Q: The target is a CHAP domain-containing protein from Bacillota: MFESINNGISTPSTATPSSSSNNSSGYIIPSTHYGTNPGTYVAATCTFYVKSVMGSRVGDYWGNAEDWAASASADGFTVDNNPVAGSTIAVFGPNVRGGSYGHVAVVESVNKAAGTMVIGEAIDLGNGYFNTTSTVKISDANYGFIHV

The starting minibinder is: NKEKLREALKELEEIYEKLKNASEEEREKYFNEAMEIFEKYKDFDKAFKNAYDYFKRMYEEAGDDEEKKKVLYEIEVLTAEVLIFYLKEKLAQ

Folding the sequences together gives this model.
Amino acid sequence: MFESINNGISTPSTATPSSSSNNSSGYIIPSTHYGTNPGTYVAATCTFYVKSVMGSRVGDYWGNAEDWAASASADGFTVDNNPVAGSTIAVFGPNVRGGSYGHVAVVESVNKAAGTMVIGEAIDLGNGYFNTTSTVKISDANYGFIHV
Amino acid sequence: NKEKLREALKELEEIYEKLKNASEEEREKYFNEAMEIFEKYKDFDKAFKNAYDYFKRMYEEAGDDEEKKKVLYEIEVLTAEVLIFYLKEKLAQ
């Protein structure tokens, strides 16, 4: 039996952002985006998840995940190879992570010495999209990082 | 064109209730009815085009995978809910 598609993570699903000032150097996750414009992104997908987390910092019409680096650059956002926790979106090209339309995720923490990062994402783990966190190689984000 | 947005919203609200309340036997029927609505408005609004293109592709890729189709049904229910919210936001502008 599959879990609810909208939020398939079965453990600490409270990626609910606190407007808490205690997390001044860390990642801040909004509690919910249903009271804000969800953009044109399909529910439960990686683009919808990142839009839900980042809100108005993400454009409404950036397209498929593989297009986000180019779309964000056209909108004047810096795109480079430098992940920054809490303020960057990792962009994965087709068939690197997710599927043939690419993948996007929020960078939650960075371990430059190990060459890894922790990302927050919605990803299909074989039975539907799940909101989860994962540790991946920084280099897997081969389309770079959008600074929002 | 707010009139077309209101028309789309009405159709989405109607299909959303059907999708939520569908018996297992009704799911394929209402899935297809929702797809017709997405197709009807796909050239008018990008969110409808994205939904139409996504579900068409994913349903084709699922093939005979009934577990994947059940997941796609649940994503479509959620998508209808999100599109309703999206249209209400646009109409409030």

A: All structures and outcomes here are computed predictions about the binding interface, not measurements.

Q: Would ordering F44L give me a better binder than I have now?

A: No, the prediction is a roughly equivalent binder. Neither phenylalanine nor leucine at this helix 2 position keeps hold of the target. The binder shifts, bringing its Tyr86 against target Asn37, but the starting design remains the parent for the next round.

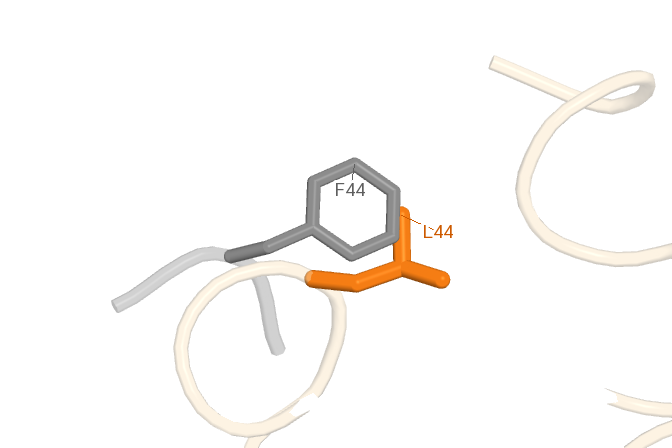
F44L, with no target residue near enough to draw; close-ups show old side chains in gray, new ones in orange and target residues in blue. These views use one predicted model apiece and draw its polar contacts as dashes; the discussion ignores those that don't recur across predictions.

Q: Would you keep the A47L variant or drop it?

A: Drop it; predicted binding suffers badly. Binder Ala47, in helix 3, rests against target Thr40, and with leucine no reliable complex emerges. There is probably little room for more than a methyl group.

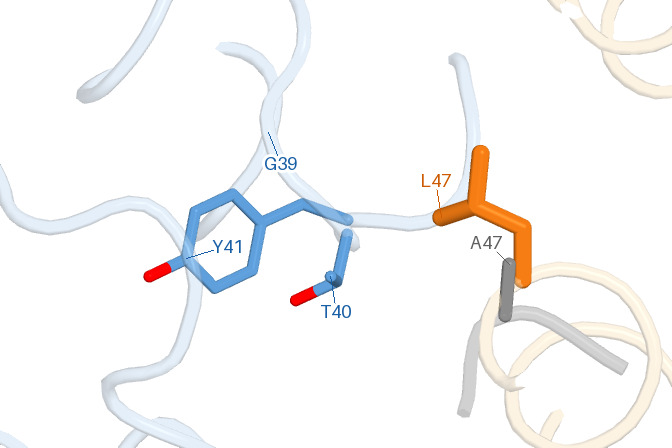
A47L beside target Gly39, Thr40 and Tyr41.

Q: If I introduce K46M, what happens to binding?

A: Predicted binding increases, making this the parent. Like lysine, methionine in this helix 3 position lies against target Thr40 and Tyr61, and an uncharged chain may suit their methyl group and ring better. Binder Glu81 also gains a hydrogen bond to target Tyr34, while binder Lys68 loses its salt bridge to target Asp124 and binder Ile75 leaves target Ala44.

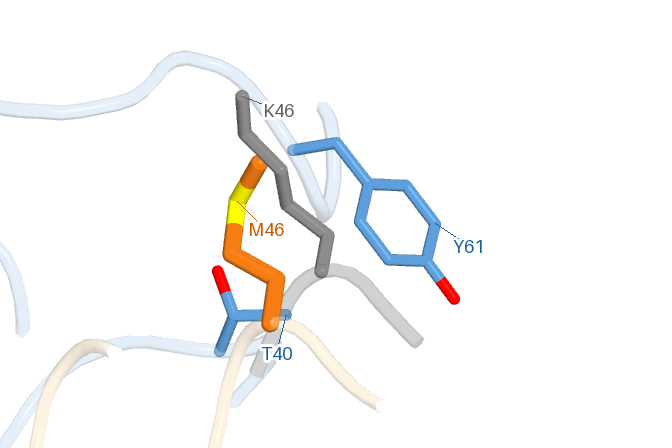
K46M beside target Thr40 and Tyr61.

Q: Would E13K give me a better binder?

A: No, it is predicted to be worse. Neither side chain at this helix 1 position engages the target, so the cause is unclear. The binder moves: its Phe55 and Ile75 meet target Val42 and Ala44, while its Val71 and Glu81 lose their interactions with target Asn127 and Tyr34.

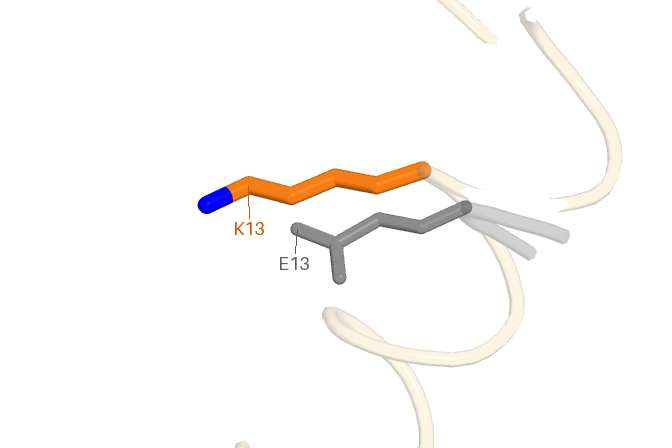
E13K, with no target residue close enough to show.

Q: Should I keep or drop M46R with N50S?

A: Drop the pair; modelled binding suffers greatly, and the binder has no dependable placement. In the parent's helix 3, Met46 contacts target Thr40 and Tyr61, and Asn50 hydrogen-bonds to that threonine's backbone. Arginine restores a charge and serine may fall short of the backbone, so either could be responsible.

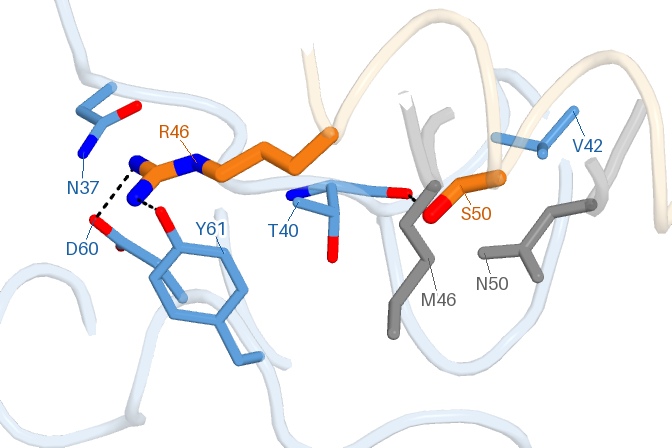
M46R and N50S near target Thr40, Val42, Asp60 and Tyr61.

Q: Suppose I introduce F85N. What happens?

A: Predicted binding decreases sharply. Binder Phe85, in helix 4, lies against target Tyr34 and Pro38, whereas asparagine makes no lasting contact. A polar side chain may be a poor match for this spot. The binder shifts, and its Phe55 and Ile75 reach target Val42 and Ala44, but its Glu81 loses the hydrogen bond to target Tyr34.

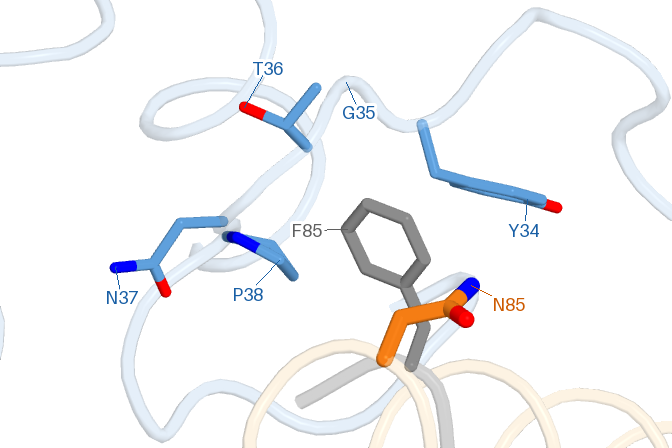
F85N beside the target stretch from Tyr34 to Pro38.

Q: Would ordering T79F with V82F improve on the parent?

A: No, expect a far worse binder, without a convincing bound structure. In helix 4, binder Thr79 grazes target Val42 and Ala43, and binder Val82 nestles against target Pro38, Ala43 and Phe48. Two added rings probably overcrowd this patch, though their effects cannot be separated.

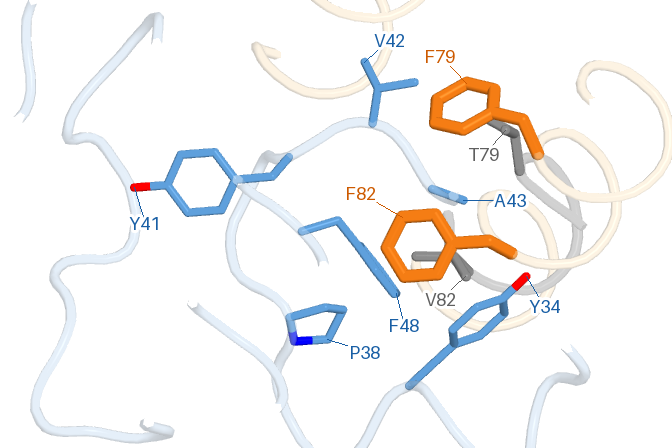
T79F and V82F near target Pro38, Val42, Ala43 and Phe48.

Q: Would you keep A47S with T79L?

A: No; predicted binding suffers heavily, and the binder's position becomes uncertain. Its Ala47 normally touches target Thr40, while its Thr79 skims target Val42 and Ala43. Serine adds a hydroxyl in an apparently tight space, and leucine trades one for hydrophobic bulk. Either might disrupt the fit.

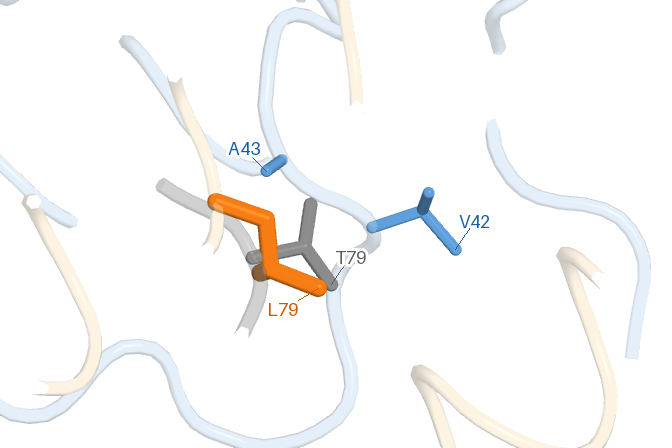
T79L beside target Val42 and Ala43.

Q: What happens if I introduce M58K and Y86F?

A: Computed binding decreases steeply, leaving no trustworthy complex. Binder Met58, in helix 3, has no stable target contact, and binder Tyr86, in helix 4, rests on target Gly39. One substitution adds a charge and the other removes a hydroxyl; this round cannot tell which matters.

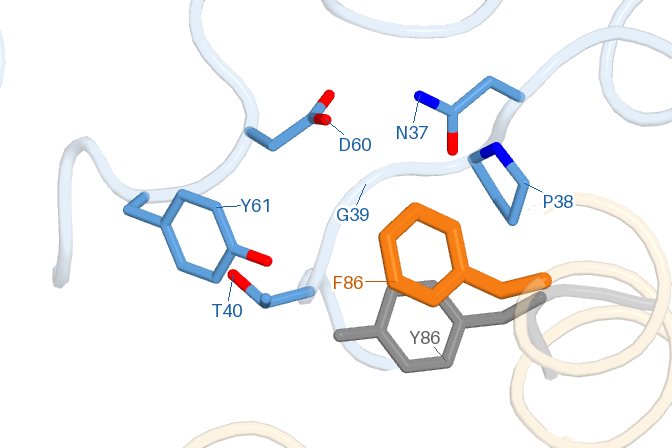
Y86F overlaid on the parent's pose, near target Gly39, Thr40, Asp60 and Tyr61.

Q: Would E74W make a better binder?

A: No, a much worse one is predicted, with no clear way of docking. Binder Glu74, in helix 4, only brushes target Tyr27. A large, rigid indole may not fit where the flexible acidic chain does.

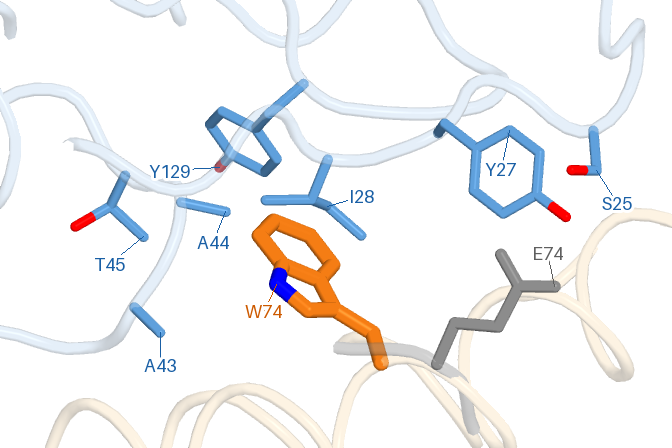
E74W overlaid on the parent's pose, near target Tyr27, Ile28, Ala44 and Tyr129.

Q: Is N50T with Y54V one to keep or drop?

A: Drop it; expected binding suffers severely, and no reliable arrangement appears. In helix 3, binder Asn50 bonds to the backbone of target Thr40, and binder Tyr54 covers target Val42 and Thr45. The shorter, beta-branched replacements may lose that reach and also favor helices less, but neither is tested alone.

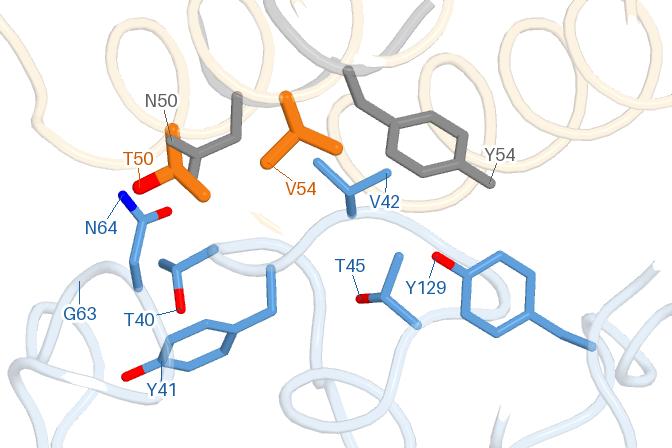
N50T and Y54V near target Thr40, Val42 and Thr45.

Q: What if I introduce M46L, R57M and I75F together?

A: Predicted binding falls a long way, and the complex is poorly defined. The parent's Met46 contacts target Thr40 and Tyr61, its Arg57 in helix 3 leans on target Tyr101, and its Ile75 in helix 4 just reaches target Ala43. New branching, lost charge or added bulk could each contribute.

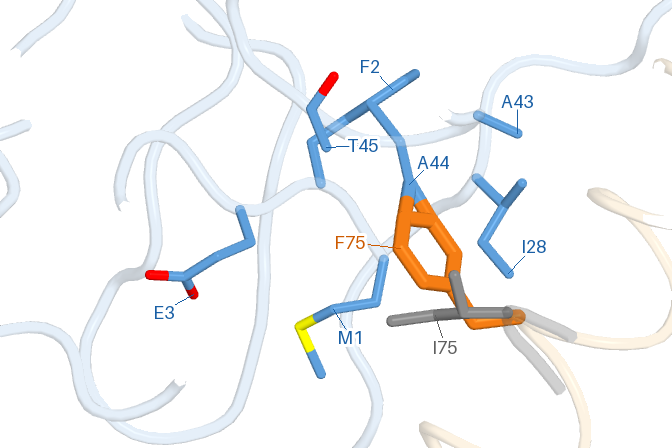
I75F near target Ile28, Ala43, Ala44 and Thr45.

Q: Would ordering M58K alone give me a better binder?

A: No, a far worse one in the prediction, with no settled placement. Binder Met58 has no lasting target contact to explain this; perhaps lysine disturbs the binder's own packing. This substitution could therefore account for the earlier loss alongside Y86F.

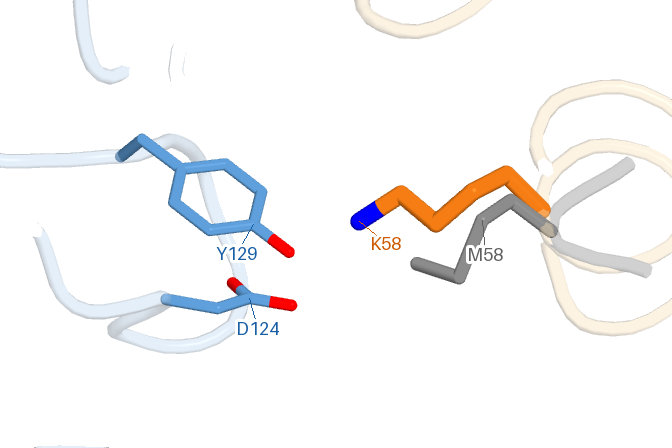
M58K overlaid on the parent's pose, near target Asp124 and Tyr129.

Q: Would you keep or drop R57A with E81R?

A: Drop it; modelled binding suffers greatly, and no credible complex forms. Alanine removes the chain that binder Arg57 lays against target Tyr101. Arginine reverses the charge of binder Glu81, which touches and hydrogen-bonds to target Tyr34 from helix 4. Either change might be costly.

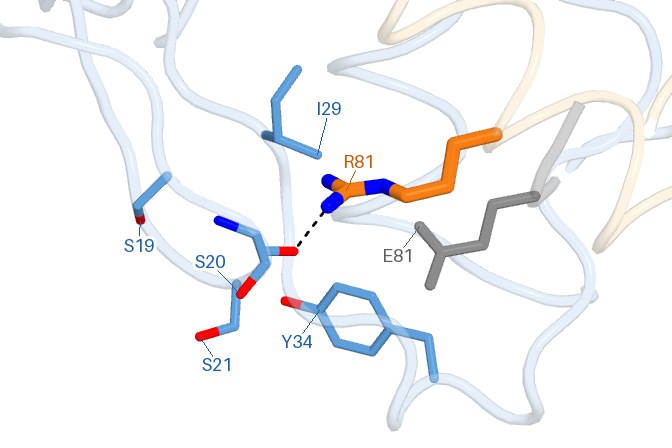
E81R near target Ser19, Ser20, Ser21, Ile29 and Tyr34.

Q: Suppose I introduce E13K, Y86F and K88E. What happens to binding?

A: Predicted binding increases, and all three enter the parent. Where binder Tyr86 contacts only target Gly39, Phe86 spreads across target Asn37, Pro38, Gly39, Thr40, Asp60 and Tyr61. The binder shifts, so that its Asp45 hydrogen-bonds to target Tyr61 and its Phe55 and Ile75 meet target Val42 and Ala44.

Losing the hydroxyl may let the ring settle between these loops. Binder positions 13 and 88, the latter in helix 4, hold no target contact before or after, but their charge reversals could act indirectly, so no single substitution gets the credit.

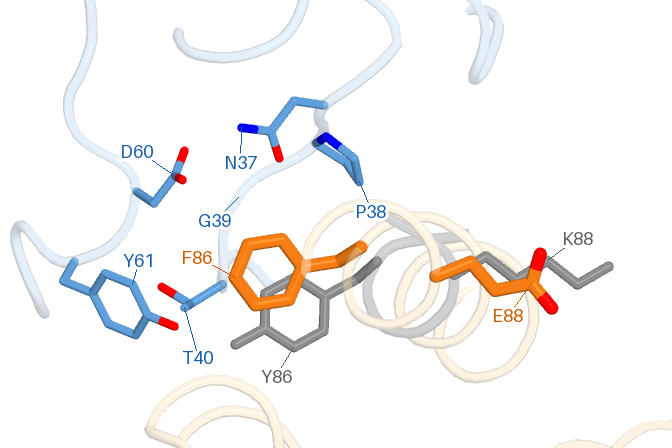
Y86F and K88E, with target Asn37 through Thr40, Asp60 and Tyr61.

Q: Would M46Y with F85L improve on that parent?

A: No, it is predicted to be about equivalent, so the parent stays. Binder Tyr46 retains methionine's contact with target Tyr61 but exchanges target Thr40 for Gly63. Binder Leu85 gives up phenylalanine's contact with target Pro38, and a shift brings binder Glu89 against target Asn37. The substitutions may both be tolerated or may offset each other.

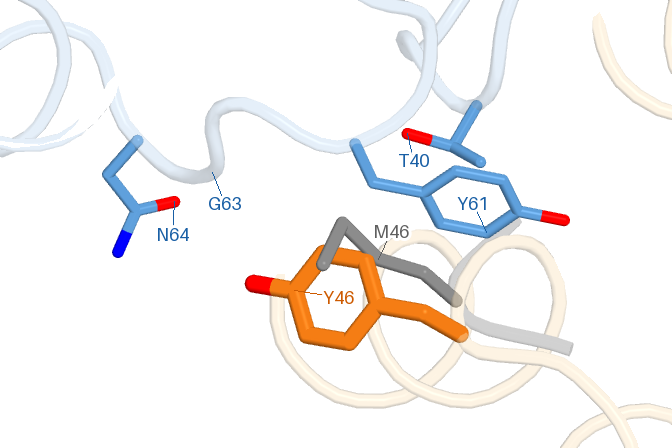
M46Y near target Thr40, Tyr61, Gly63 and Asn64.

Q: Should I keep or drop E36K with L83I?

A: Keep it; predicted binding improves, and this becomes the parent. The binder's charge reverses at position 36 in helix 2, and its side-chain branching changes at position 83 in helix 4. The pose shifts, but neither position engages the target before or after, so contacts do not explain the gain.

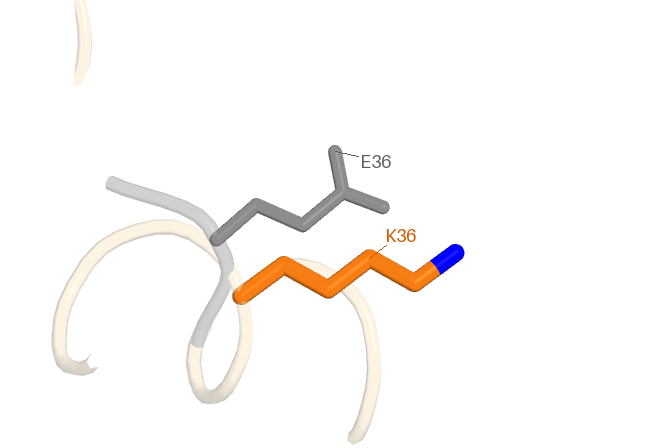
E36K, with no target residue near enough to appear.

Q: What happens if I introduce A47I, E74Y and K90I?

A: Expected binding decreases sharply, and the binder cannot be placed reliably. The parent's Ala47 sits against target Thr40, while its Glu74 and Lys90, both in helix 4, hydrogen-bond to target Tyr27 and Tyr61 respectively. Crowding at position 47 would agree with A47L, though losing those bonds could also matter.

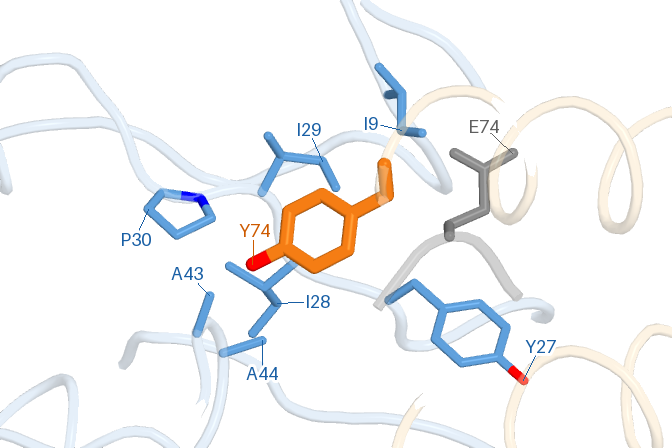
E74Y near target Tyr27, Ile28, Ala43 and Ala44.

Q: Which design is best overall?

A: The one carrying E13K, E36K, K46M, L83I, Y86F and K88E. It has a confidently modelled interface and is predicted to bind far better than the start.

Its sequence is: NKEKLREALKELKEIYEKLKNASEEEREKYFNEAMKIFEKYKDFDMAFKNAYDYFKRMYEEAGDDEEKKKVLYEIEVLTAEVIIFFLEEKLAQ

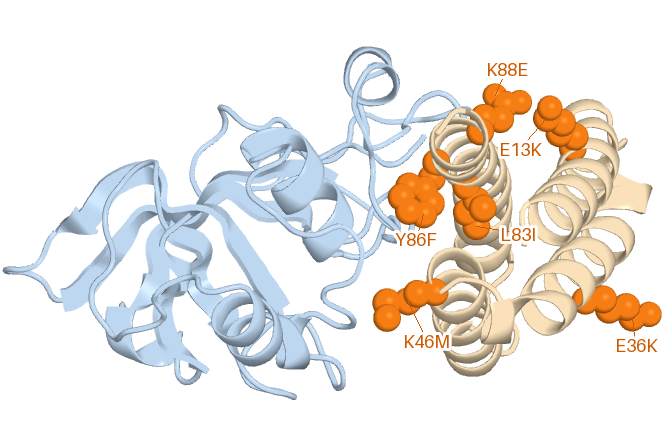
The final complex, with the target pale blue, the binder pale orange and side chains that differ from the start as orange spheres.

Q: What does this target want from a binder?

A: The predictions favor close, largely hydrophobic packing of binder helices 3 and 4 against the target's loops. Around target Thr40 and Tyr61, they favor an uncharged binder residue such as Met46, a tiny Ala47, and Asn50 for hydrogen bonding. Binder Phe86 fits nearby, though its benefit appears only in combination.

The binder's aromatic Tyr54 and Phe55 cover target Val42, and its Arg57 lies against target Tyr101. Its compact Ile75, Thr79 and Val82 meet target Val42 through Ala44, plus Tyr34, Pro38 and Phe48. Binder position 85 appears to prefer a hydrophobic side chain. Polar links complete the interface: binder Asp45 and Lys90 to target Tyr61, binder Glu74 to target Tyr27, and binder Lys68 to target Asp124.

On the binder, the predictions argue most directly against bulk at 47, lysine at 58, tryptophan at 74 and asparagine at 85. Enlarging 75, 79 or 82, shortening 50 or 54, and replacing Arg57 or Glu81 also look risky, although that evidence comes only from combined substitutions.